Nanobody substitutions against the ADGRV1 Calx-beta domain

An aspartate, neighbored by phenylalanines and valines, marks the site on our target, a Calx-beta domain of human adhesion G-protein coupled receptor V1.

Target sequence: QLIIIANDDAFGTLQLSAPIVRVAENHVGPIINVTRTGGAFADVSVKFKAVPITAIAGEDYSIASSDVVLLEGETSKAVPIYVINDIYPELEESFLVQLM

Starting nanobody sequence: QVQLQESGGGLVQAGGSLRLSCAASRSFGSNDIVNWYRQPPGMQRELVATITGGGSTDYADSVKGRFTISRDRARNTVYLQMNSLKPEDTGVYYCNAWVPTEYPYVSLGYWGQGTQVTVSS

Predicted starting complex, target first:
Amino acid sequence: QLIIIANDDAFGTLQLSAPIVRVAENHVGPIINVTRTGGAFADVSVKFKAVPITAIAGEDYSIASSDVVLLEGETSKAVPIYVINDIYPELEESFLVQLM
Amino acid sequence: QVQLQESGGGLVQAGGSLRLSCAASRSFGSNDIVNWYRQPPGMQRELVATITGGGSTDYADSVKGRFTISRDRARNTVYLQMNSLKPEDTGVYYCNAWVPTEYPYVSLGYWGQGTQVTVSS
Repeated sequence: QLIIIANDDAFGTLQLSAPIVRVAENHVGPIINVTRTGGAFADVSVKFKAVPITAIAGEDYSIASSDVVLLEGETSKAVPIYVINDIYPELEESFLVQLM
Repeated sequence: QVQLQESGGGLVQAGGSLRLSCAASRSFGSNDIVNWYRQPPGMQRELVATITGGGSTDYADSVKGRFTISRDRARNTVYLQMNSLKPEDTGVYYCNAWVPTEYPYVSLGYWGQGTQVTVSS
């Protein structure tokens, strides 16, 4: 059995780009990224989950995939969660994003 | 880290056969997933076949019944047997492997350099 030997090209460390993100209900595009620091060797895949607090999946936000894939050399990739536009704006709604 | 090396490509007449090999610099583990992709001329890479560490296989519809993916644990090698080849099977074939890390939901992906397959009419 071979041991995978770490070399000078680190695989990096994965984390979310911010601890808290506030966006308008009509925001278009990505809301948070996975960042890769300390190395970008090889492709990397990480699973994430979205945990509703007051926001409802499918009504307030949508998830296109349960994985984030960063290709070799990529240091940032959008988490595929998107705000659903044009809903009643009276209350602020929230959910939690976690890398698993 | 894992290095992957494809071999076995070449020029073959339609109806012929080739066997591609993907040799790894270390043993494939029970949780590794190995894929063959191909890139036809002027097109994007497309998945052709998958084999899991447990031996389960899956194939693109366009190759089912003609291609077989298999592994040789003793040689640290995954094969793609390609039979009844057609001109539309022409392209660069890539080996791709996903290897779990110590984090159960994080995997690393590795690619070979590719091997050319040309199927002439």

Numbering is sequential along each chain and follows no antibody scheme. All structures and binding effects here are computed, and none has been tested experimentally.

The binder's CDR3 runs alongside a target strand, with backbone hydrogen bonds from binder Tyr105, Ser107 and Gly109 to target Lys47, Ser45 and Asp43, respectively. Each mutant is built from and compared with the working design, the best so far.

1. Binder Gly109 meets target Asp43 through its backbone alone. Does glycine 109 to arginine give better predicted affinity? Yes, and this becomes the working design. Arg109 keeps the hydrogen bond, packs against Asp43 and forms a salt bridge with it, the likely source of the gain. Binder Val106 also reaches target Leu14, while binder Trp98 leaves Asp43.

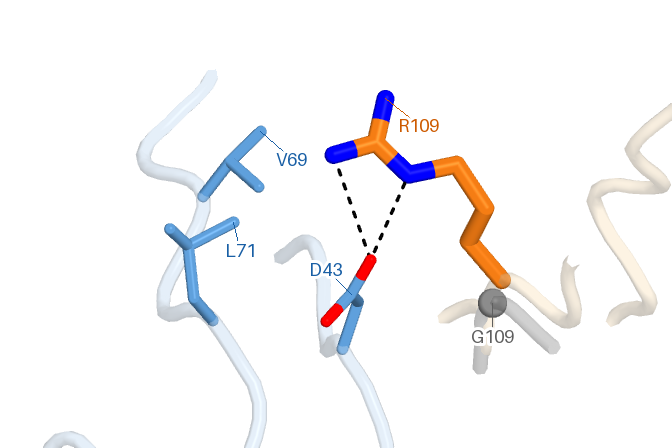
Glycine 109 to arginine near target Asp43, Val69 and Leu71, with the old side chain gray, the new one orange and target residues blue. Each close-up shows one of several predicted models, with close polar atoms joined by dashes; some don't hold up in repeat predictions, and the text doesn't count them.

2. Binder Tyr103 has no steady contact, while Val106 rests on target Leu14 and Val46. Is computed binding lower or higher after tyrosine 103 to tryptophan and valine 106 to asparagine? Much lower. No reliable pose emerges. A polar amide probably suits that hydrophobic patch poorly, but the tryptophan may share the blame.

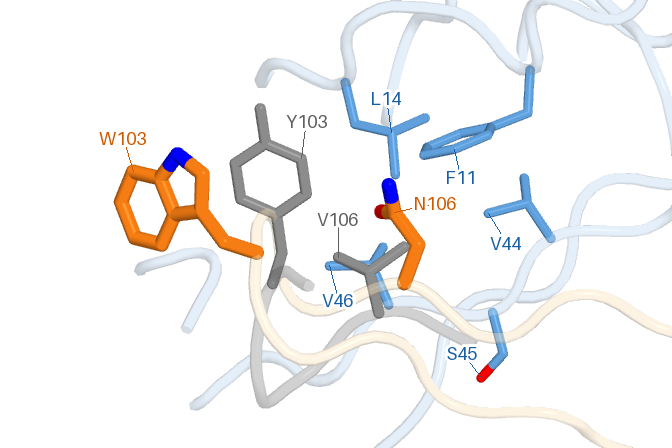
Valine 106 to asparagine and tyrosine 103 to tryptophan, laid onto the earlier pose near target Phe11, Leu14 and Val46.

3. Binder Tyr105 lies against target Lys47 and Met100, and binder Leu108 against target Phe11 and Val44. Are tyrosine 105 to threonine and leucine 108 to phenylalanine predicted to strengthen or weaken binding? To weaken it. Thr105 keeps its contacts and adds a hydrogen bond to the Met100 backbone, but Phe108 misses Val44 and binder Val106 loses target Leu14. Poorer packing may outweigh the new bond, though neither substitution is isolated.

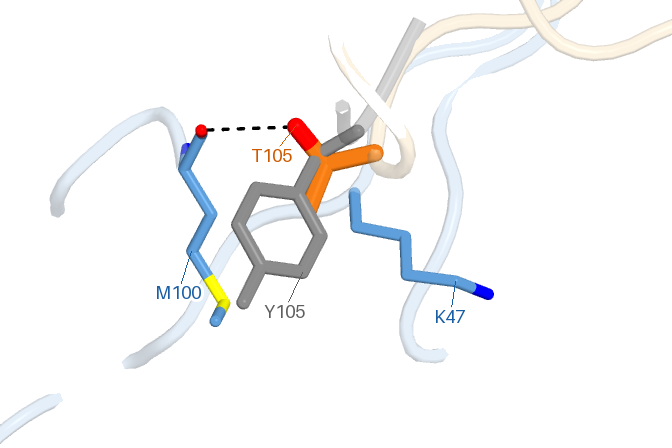
Tyrosine 105 to threonine beside target Lys47 and Met100.

4. Binder Ser107 pairs with the backbone of target Ser45, and Arg109 holds target Asp43. With serine 107 to threonine and arginine 109 to glycine, does the modeled binder hold on differently? Yes, it loses hold. Both backbone bonds survive, and binder Tyr103 finds target Ile3 and Ile4, but the salt bridge disappears. That loss plausibly explains the decline, as in mutant 1 reversed, leaving threonine's effect unknown.

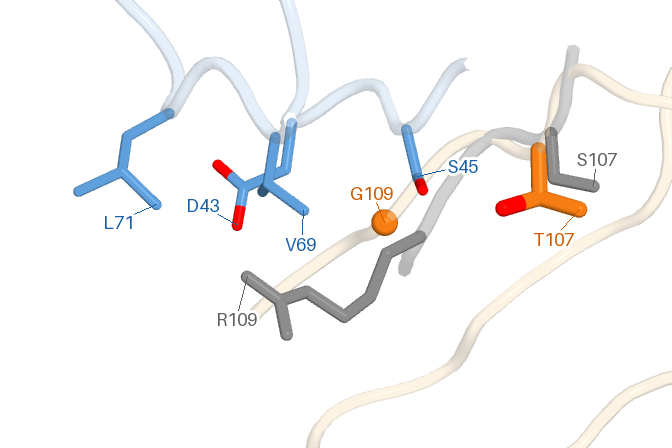
Arginine 109 to glycine and serine 107 to threonine near target Asp43 and Ser45.

5. Binder Val106 sits on target Leu14 and Val46. In the model, does valine 106 to threonine tighten or loosen the complex? It loosens it. Thr106 only grazes target Val44, Ser45 and Val46. Threonine has nearly valine's shape, so the likely problem is a hydroxyl where the patch prefers a methyl.

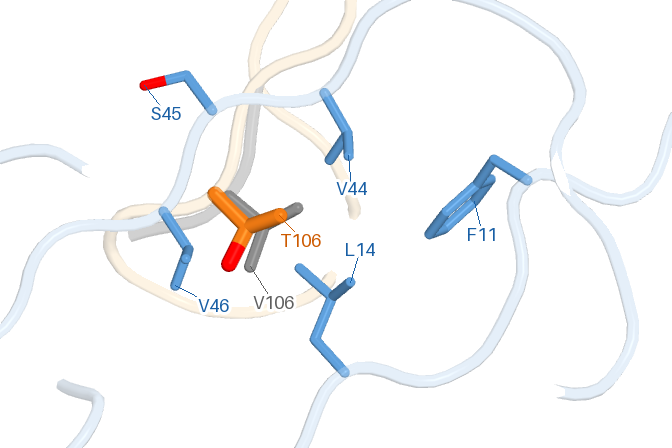
Valine 106 to threonine near target Leu14, Val44, Ser45 and Val46.

6. Binder Tyr103 lacks a steady partner, while Tyr105 covers target Lys47 and Met100. Are tyrosine 103 to arginine and tyrosine 105 to phenylalanine a favorable pair for predicted binding? They are about neutral. Arg103 hydrogen-bonds to the Met100 backbone, Phe105 retains tyrosine's contacts, and binder Val106 gains target Phe11. The hydroxyl at 105 seems unnecessary for those contacts, although opposing effects could be canceling.

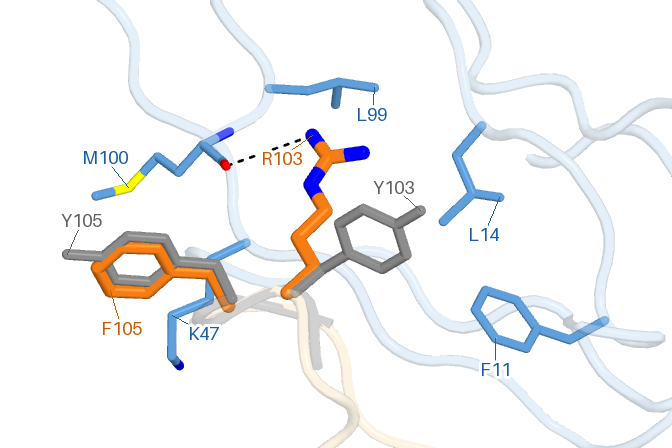
Tyrosine 105 to phenylalanine and tyrosine 103 to arginine near target Leu14, Lys47 and Met100.

7. Binder Tyr110 leans on target Phe41, and Tyr103 remains unengaged. Do tyrosine 103 to arginine and tyrosine 110 to phenylalanine give better predicted affinity? Yes, and both enter the working design. Phe110 stays on Phe41, Arg103 brushes target Leu14, and binder Val106 gains target Phe11, though binder Trp98 loses target Val44. A less polar ring may suit Phe41, but this mutant cannot apportion the credit.

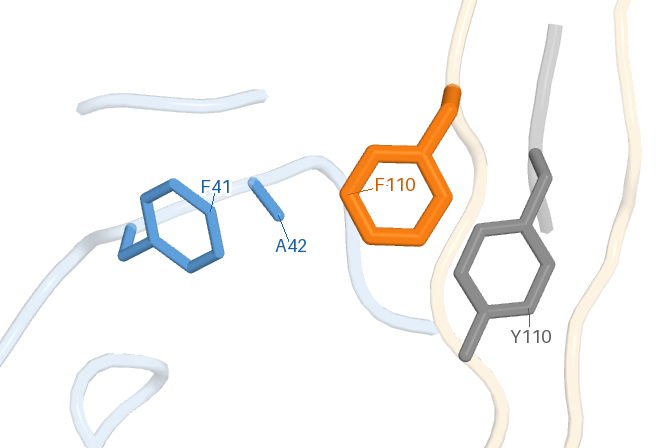
Tyrosine 110 to phenylalanine beside target Phe41 and Ala42.

8. Binder Leu108 contacts target Phe11 and Val44, and Phe110 contacts target Phe41. Is computed binding lower or higher after leucine 108 to proline and phenylalanine 110 to tyrosine? Far lower. The model cannot place the binder with confidence. Earlier designs accommodate Tyr110, so suspicion falls on proline, which restricts the backbone and could distort the paired strand.

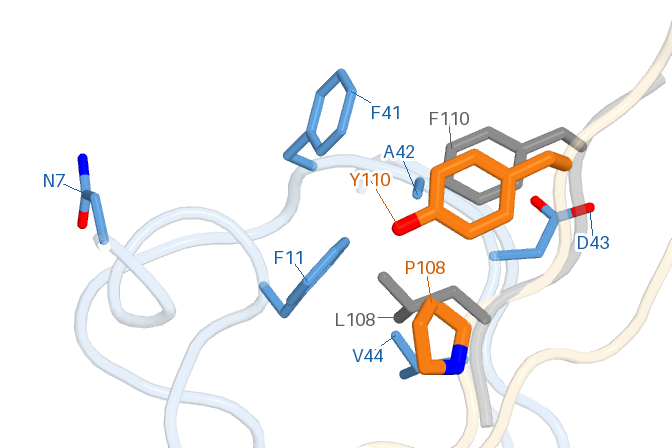
Leucine 108 to proline and phenylalanine 110 to tyrosine near target Phe11, Phe41 and Val44.

9. Binder Val106 now touches target Phe11, Leu14 and Val46. Is valine 106 to isoleucine predicted to strengthen or weaken binding? Neither, so valine stays. Ile106 touches the same residues, suggesting that the patch has room for another carbon but gains little from it.

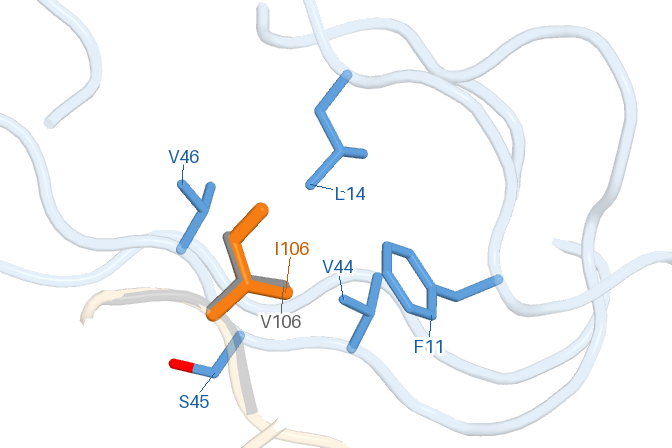
Valine 106 to isoleucine among target Phe11, Leu14 and Val46.

10. Binder Tyr105 packs against target Lys47 and Met100. With tyrosine 105 to leucine, does the modeled binder hold on differently? Yes, far more weakly. Leu105 keeps both partners and the backbone bond, while binder Val106 loses target Phe11. These contacts hardly explain so large a drop; a flat ring may simply fit better.

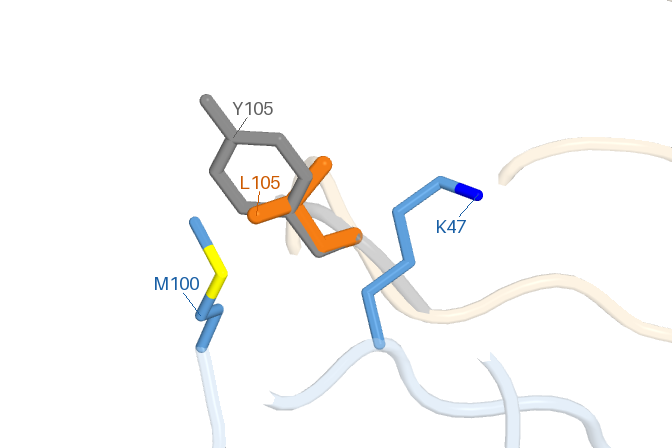
Tyrosine 105 to leucine beside target Lys47 and Met100.

11. Binder Tyr105 again starts against target Lys47 and Met100. In the model, does tyrosine 105 to histidine tighten or loosen the complex? Neither, and tyrosine is retained. His105 preserves the packing and backbone bond. Its ring is smaller and more polar, so flatness may matter more here than hydrophobicity.

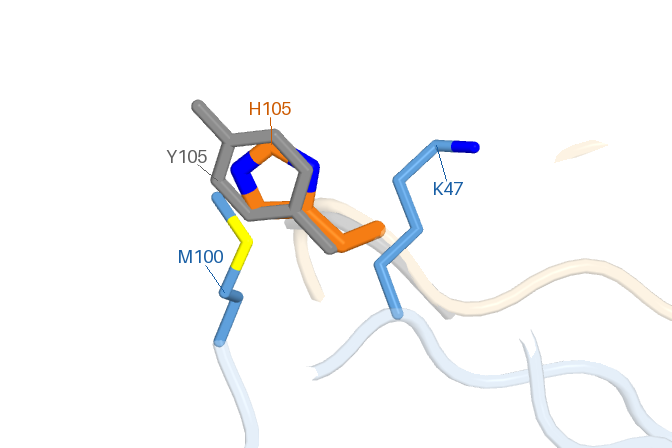
Tyrosine 105 to histidine beside target Lys47 and Met100.

12. Binder Ile33, in CDR1, makes no lasting target contact. Is isoleucine 33 to glutamate favorable for predicted binding? Yes, and it joins the working design. Glu33 makes no lasting contact either, so the interface does not explain the gain. An effect on loop shape or long-range electrostatics is possible.

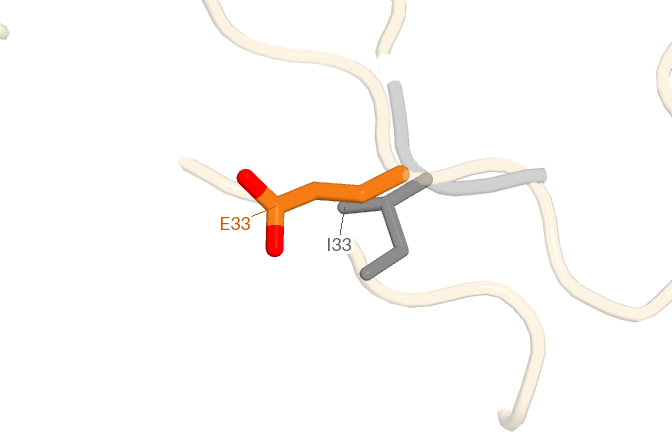
Isoleucine 33 to glutamate, with no target residue close enough to draw.

13. Binder Arg103 just brushes target Leu14. Does arginine 103 to tyrosine give better predicted affinity? No, poorer. Tyr103 finds no steady partner, and binder Val106 loses Leu14. This isolates a benefit of arginine, perhaps an indirect one through the way the loop sits.

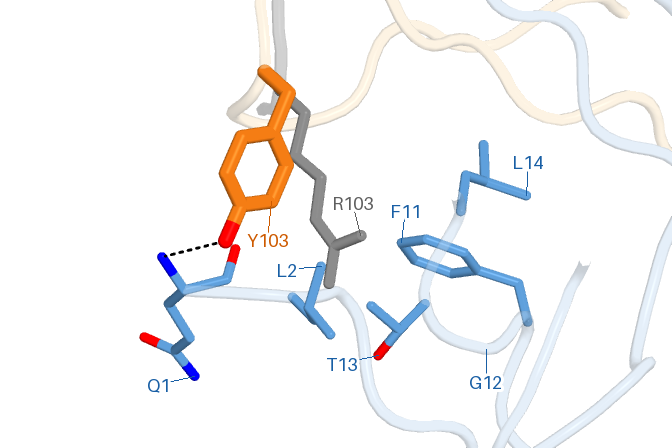
Arginine 103 to tyrosine near target Phe11, Gly12, Thr13 and Leu14.

14. Binder Tyr105 spans target Lys47 and Met100. Is computed binding lower or higher after tyrosine 105 to tryptophan? Lower. Trp105 keeps Met100 and the backbone bond but no longer packs on Lys47, and binder Val106 loses target Phe11 and Val46. The double ring may be bulky enough to unseat its neighbor.

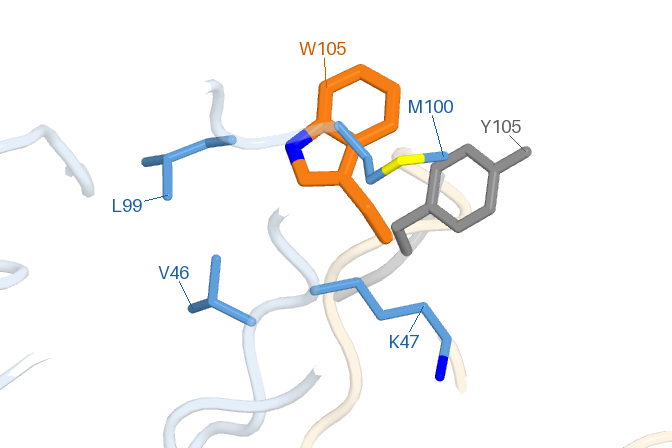
Tyrosine 105 to tryptophan near target Val46, Lys47, Leu99 and Met100.

15. Binder Leu108 nestles against target Phe11, Ala42 and Val44. Is leucine 108 to lysine predicted to strengthen or weaken binding? To weaken it greatly. Lys108 only skims target Ala42, Asp43 and Val44, while binder Val106 and Phe110 lose target Phe11 and Phe41, respectively. A charge probably fits this nonpolar surface badly, even with Asp43 nearby.

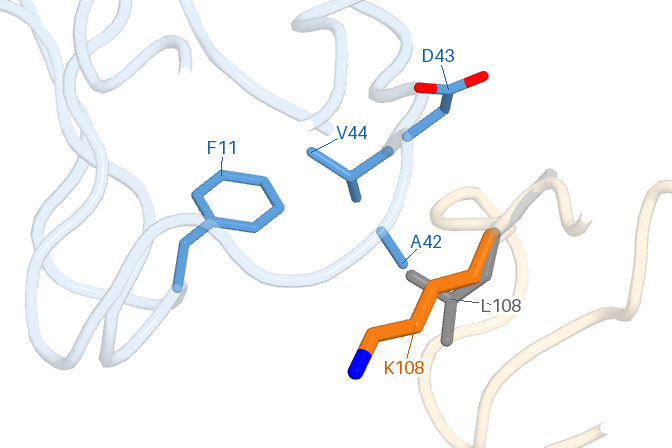
Leucine 108 to lysine near target Phe11, Ala42, Asp43 and Val44.

16. Binder Tyr105 rests its ring on target Lys47 and Met100. With tyrosine 105 to valine, does the modeled binder hold on differently? Yes, it loses much of its hold. Val105 keeps the backbone bond but packs only on Met100, and binder Val106 loses target Phe11. Valine seems too short to replace the ring.

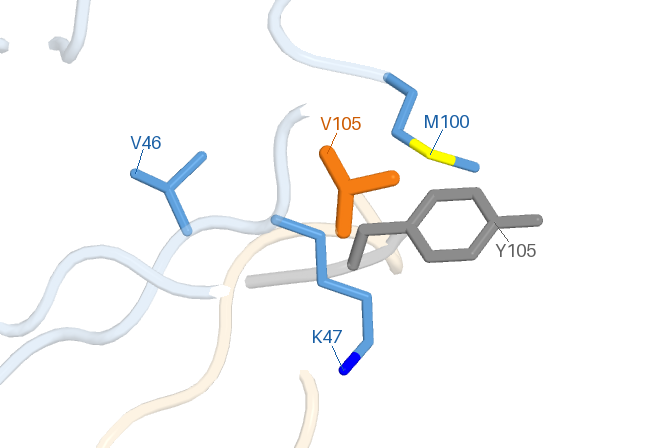
Tyrosine 105 to valine near target Val46, Lys47 and Met100.

17. Binder Leu108 covers target Phe11, Ala42 and Val44. In the model, does leucine 108 to glutamate tighten or loosen the complex? It loosens it sharply. Glu108 makes only glancing contacts, and binder Phe110 leaves target Phe41, although binder Arg103 gains a hydrogen bond to the target's Leu14 backbone. Both charges fare badly, pointing to a need for hydrophobic packing.

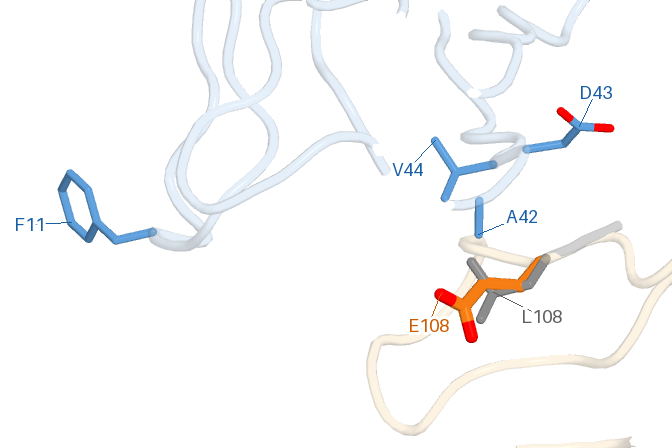
Leucine 108 to glutamate near target Phe11, Ala42, Asp43 and Val44.

18. Binder Tyr105 has target Lys47 and Met100 as partners. Is tyrosine 105 to isoleucine favorable for predicted binding? No, unfavorable. Ile105 keeps the backbone bond and packs on target Val46, Leu99 and Met100, but not Lys47. Binder Val106 loses target Phe11, as with leucine, valine and tryptophan at 105, suggesting that a single ring helps seat this stretch.

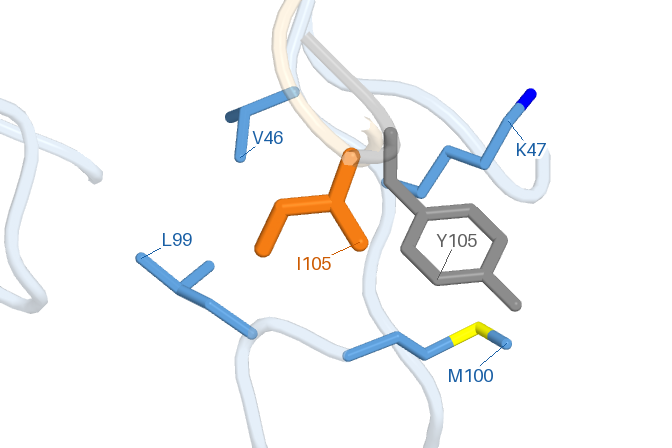
Tyrosine 105 to isoleucine near target Val46, Lys47, Leu99 and Met100.

19. Binder Arg109 grips target Asp43 through both backbone and side chain. Does arginine 109 to threonine give better predicted affinity? No, far poorer. The pose shifts, leaving Thr109 barely against target Ser45. Binder Tyr105 lets go of target Lys47, which instead forms a salt bridge with binder Glu33. Glycine at 109 preserves the strand pairing, so threonine's branched shape may add to the cost of losing the charge.

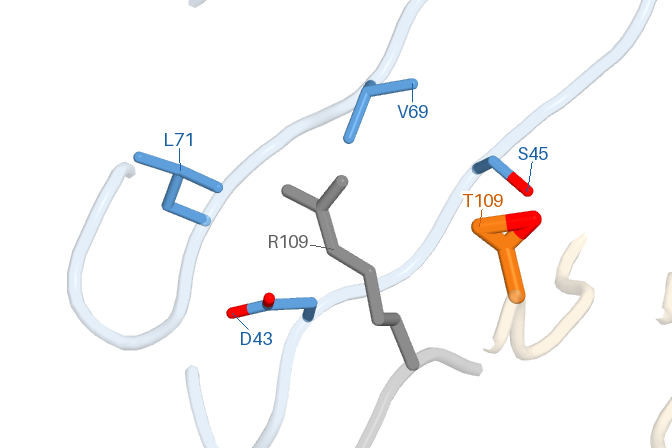
Arginine 109 to threonine near target Asp43, Ser45, Val69 and Leu71.

The best design is mutant 12, combining isoleucine 33 to glutamate, tyrosine 103 to arginine, glycine 109 to arginine and tyrosine 110 to phenylalanine. Its predicted binding is far better than the starting nanobody's, with moderate confidence in the interface.

Final sequence: QVQLQESGGGLVQAGGSLRLSCAASRSFGSNDEVNWYRQPPGMQRELVATITGGGSTDYADSVKGRFTISRDRARNTVYLQMNSLKPEDTGVYYCNAWVPTERPYVSLRFWGQGTQVTVSS

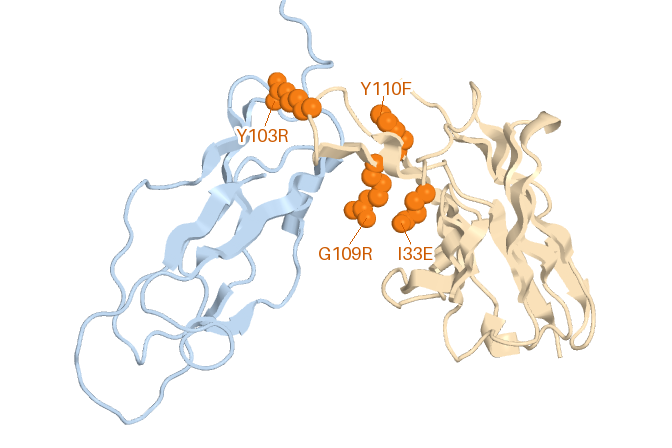
The final complex, with the target pale blue, the binder pale orange and side chains that differ from the start as orange spheres.

The predictions favor a binder that pairs its backbone with target Asp43, Ser45 and Lys47, with arginine at binder position 109 to engage Asp43. They favor valine or isoleucine at 106 against target Phe11, Leu14 and Val46, and leucine at 108 against target Phe11, Ala42 and Val44. A single ring at 105, such as tyrosine or histidine, suits target Lys47 and Met100.

Binder Phe110 on target Phe41 belongs to the best design, though its own benefit is not isolated. Binder Trp98 and Trp111 also make contacts but are never varied, while Arg103 and Glu33 help for reasons the contacts leave unclear. The predictions disfavor polar side chains at 106, charges and probably proline at 108, aliphatic residues or tryptophan at 105, and glycine or threonine at 109.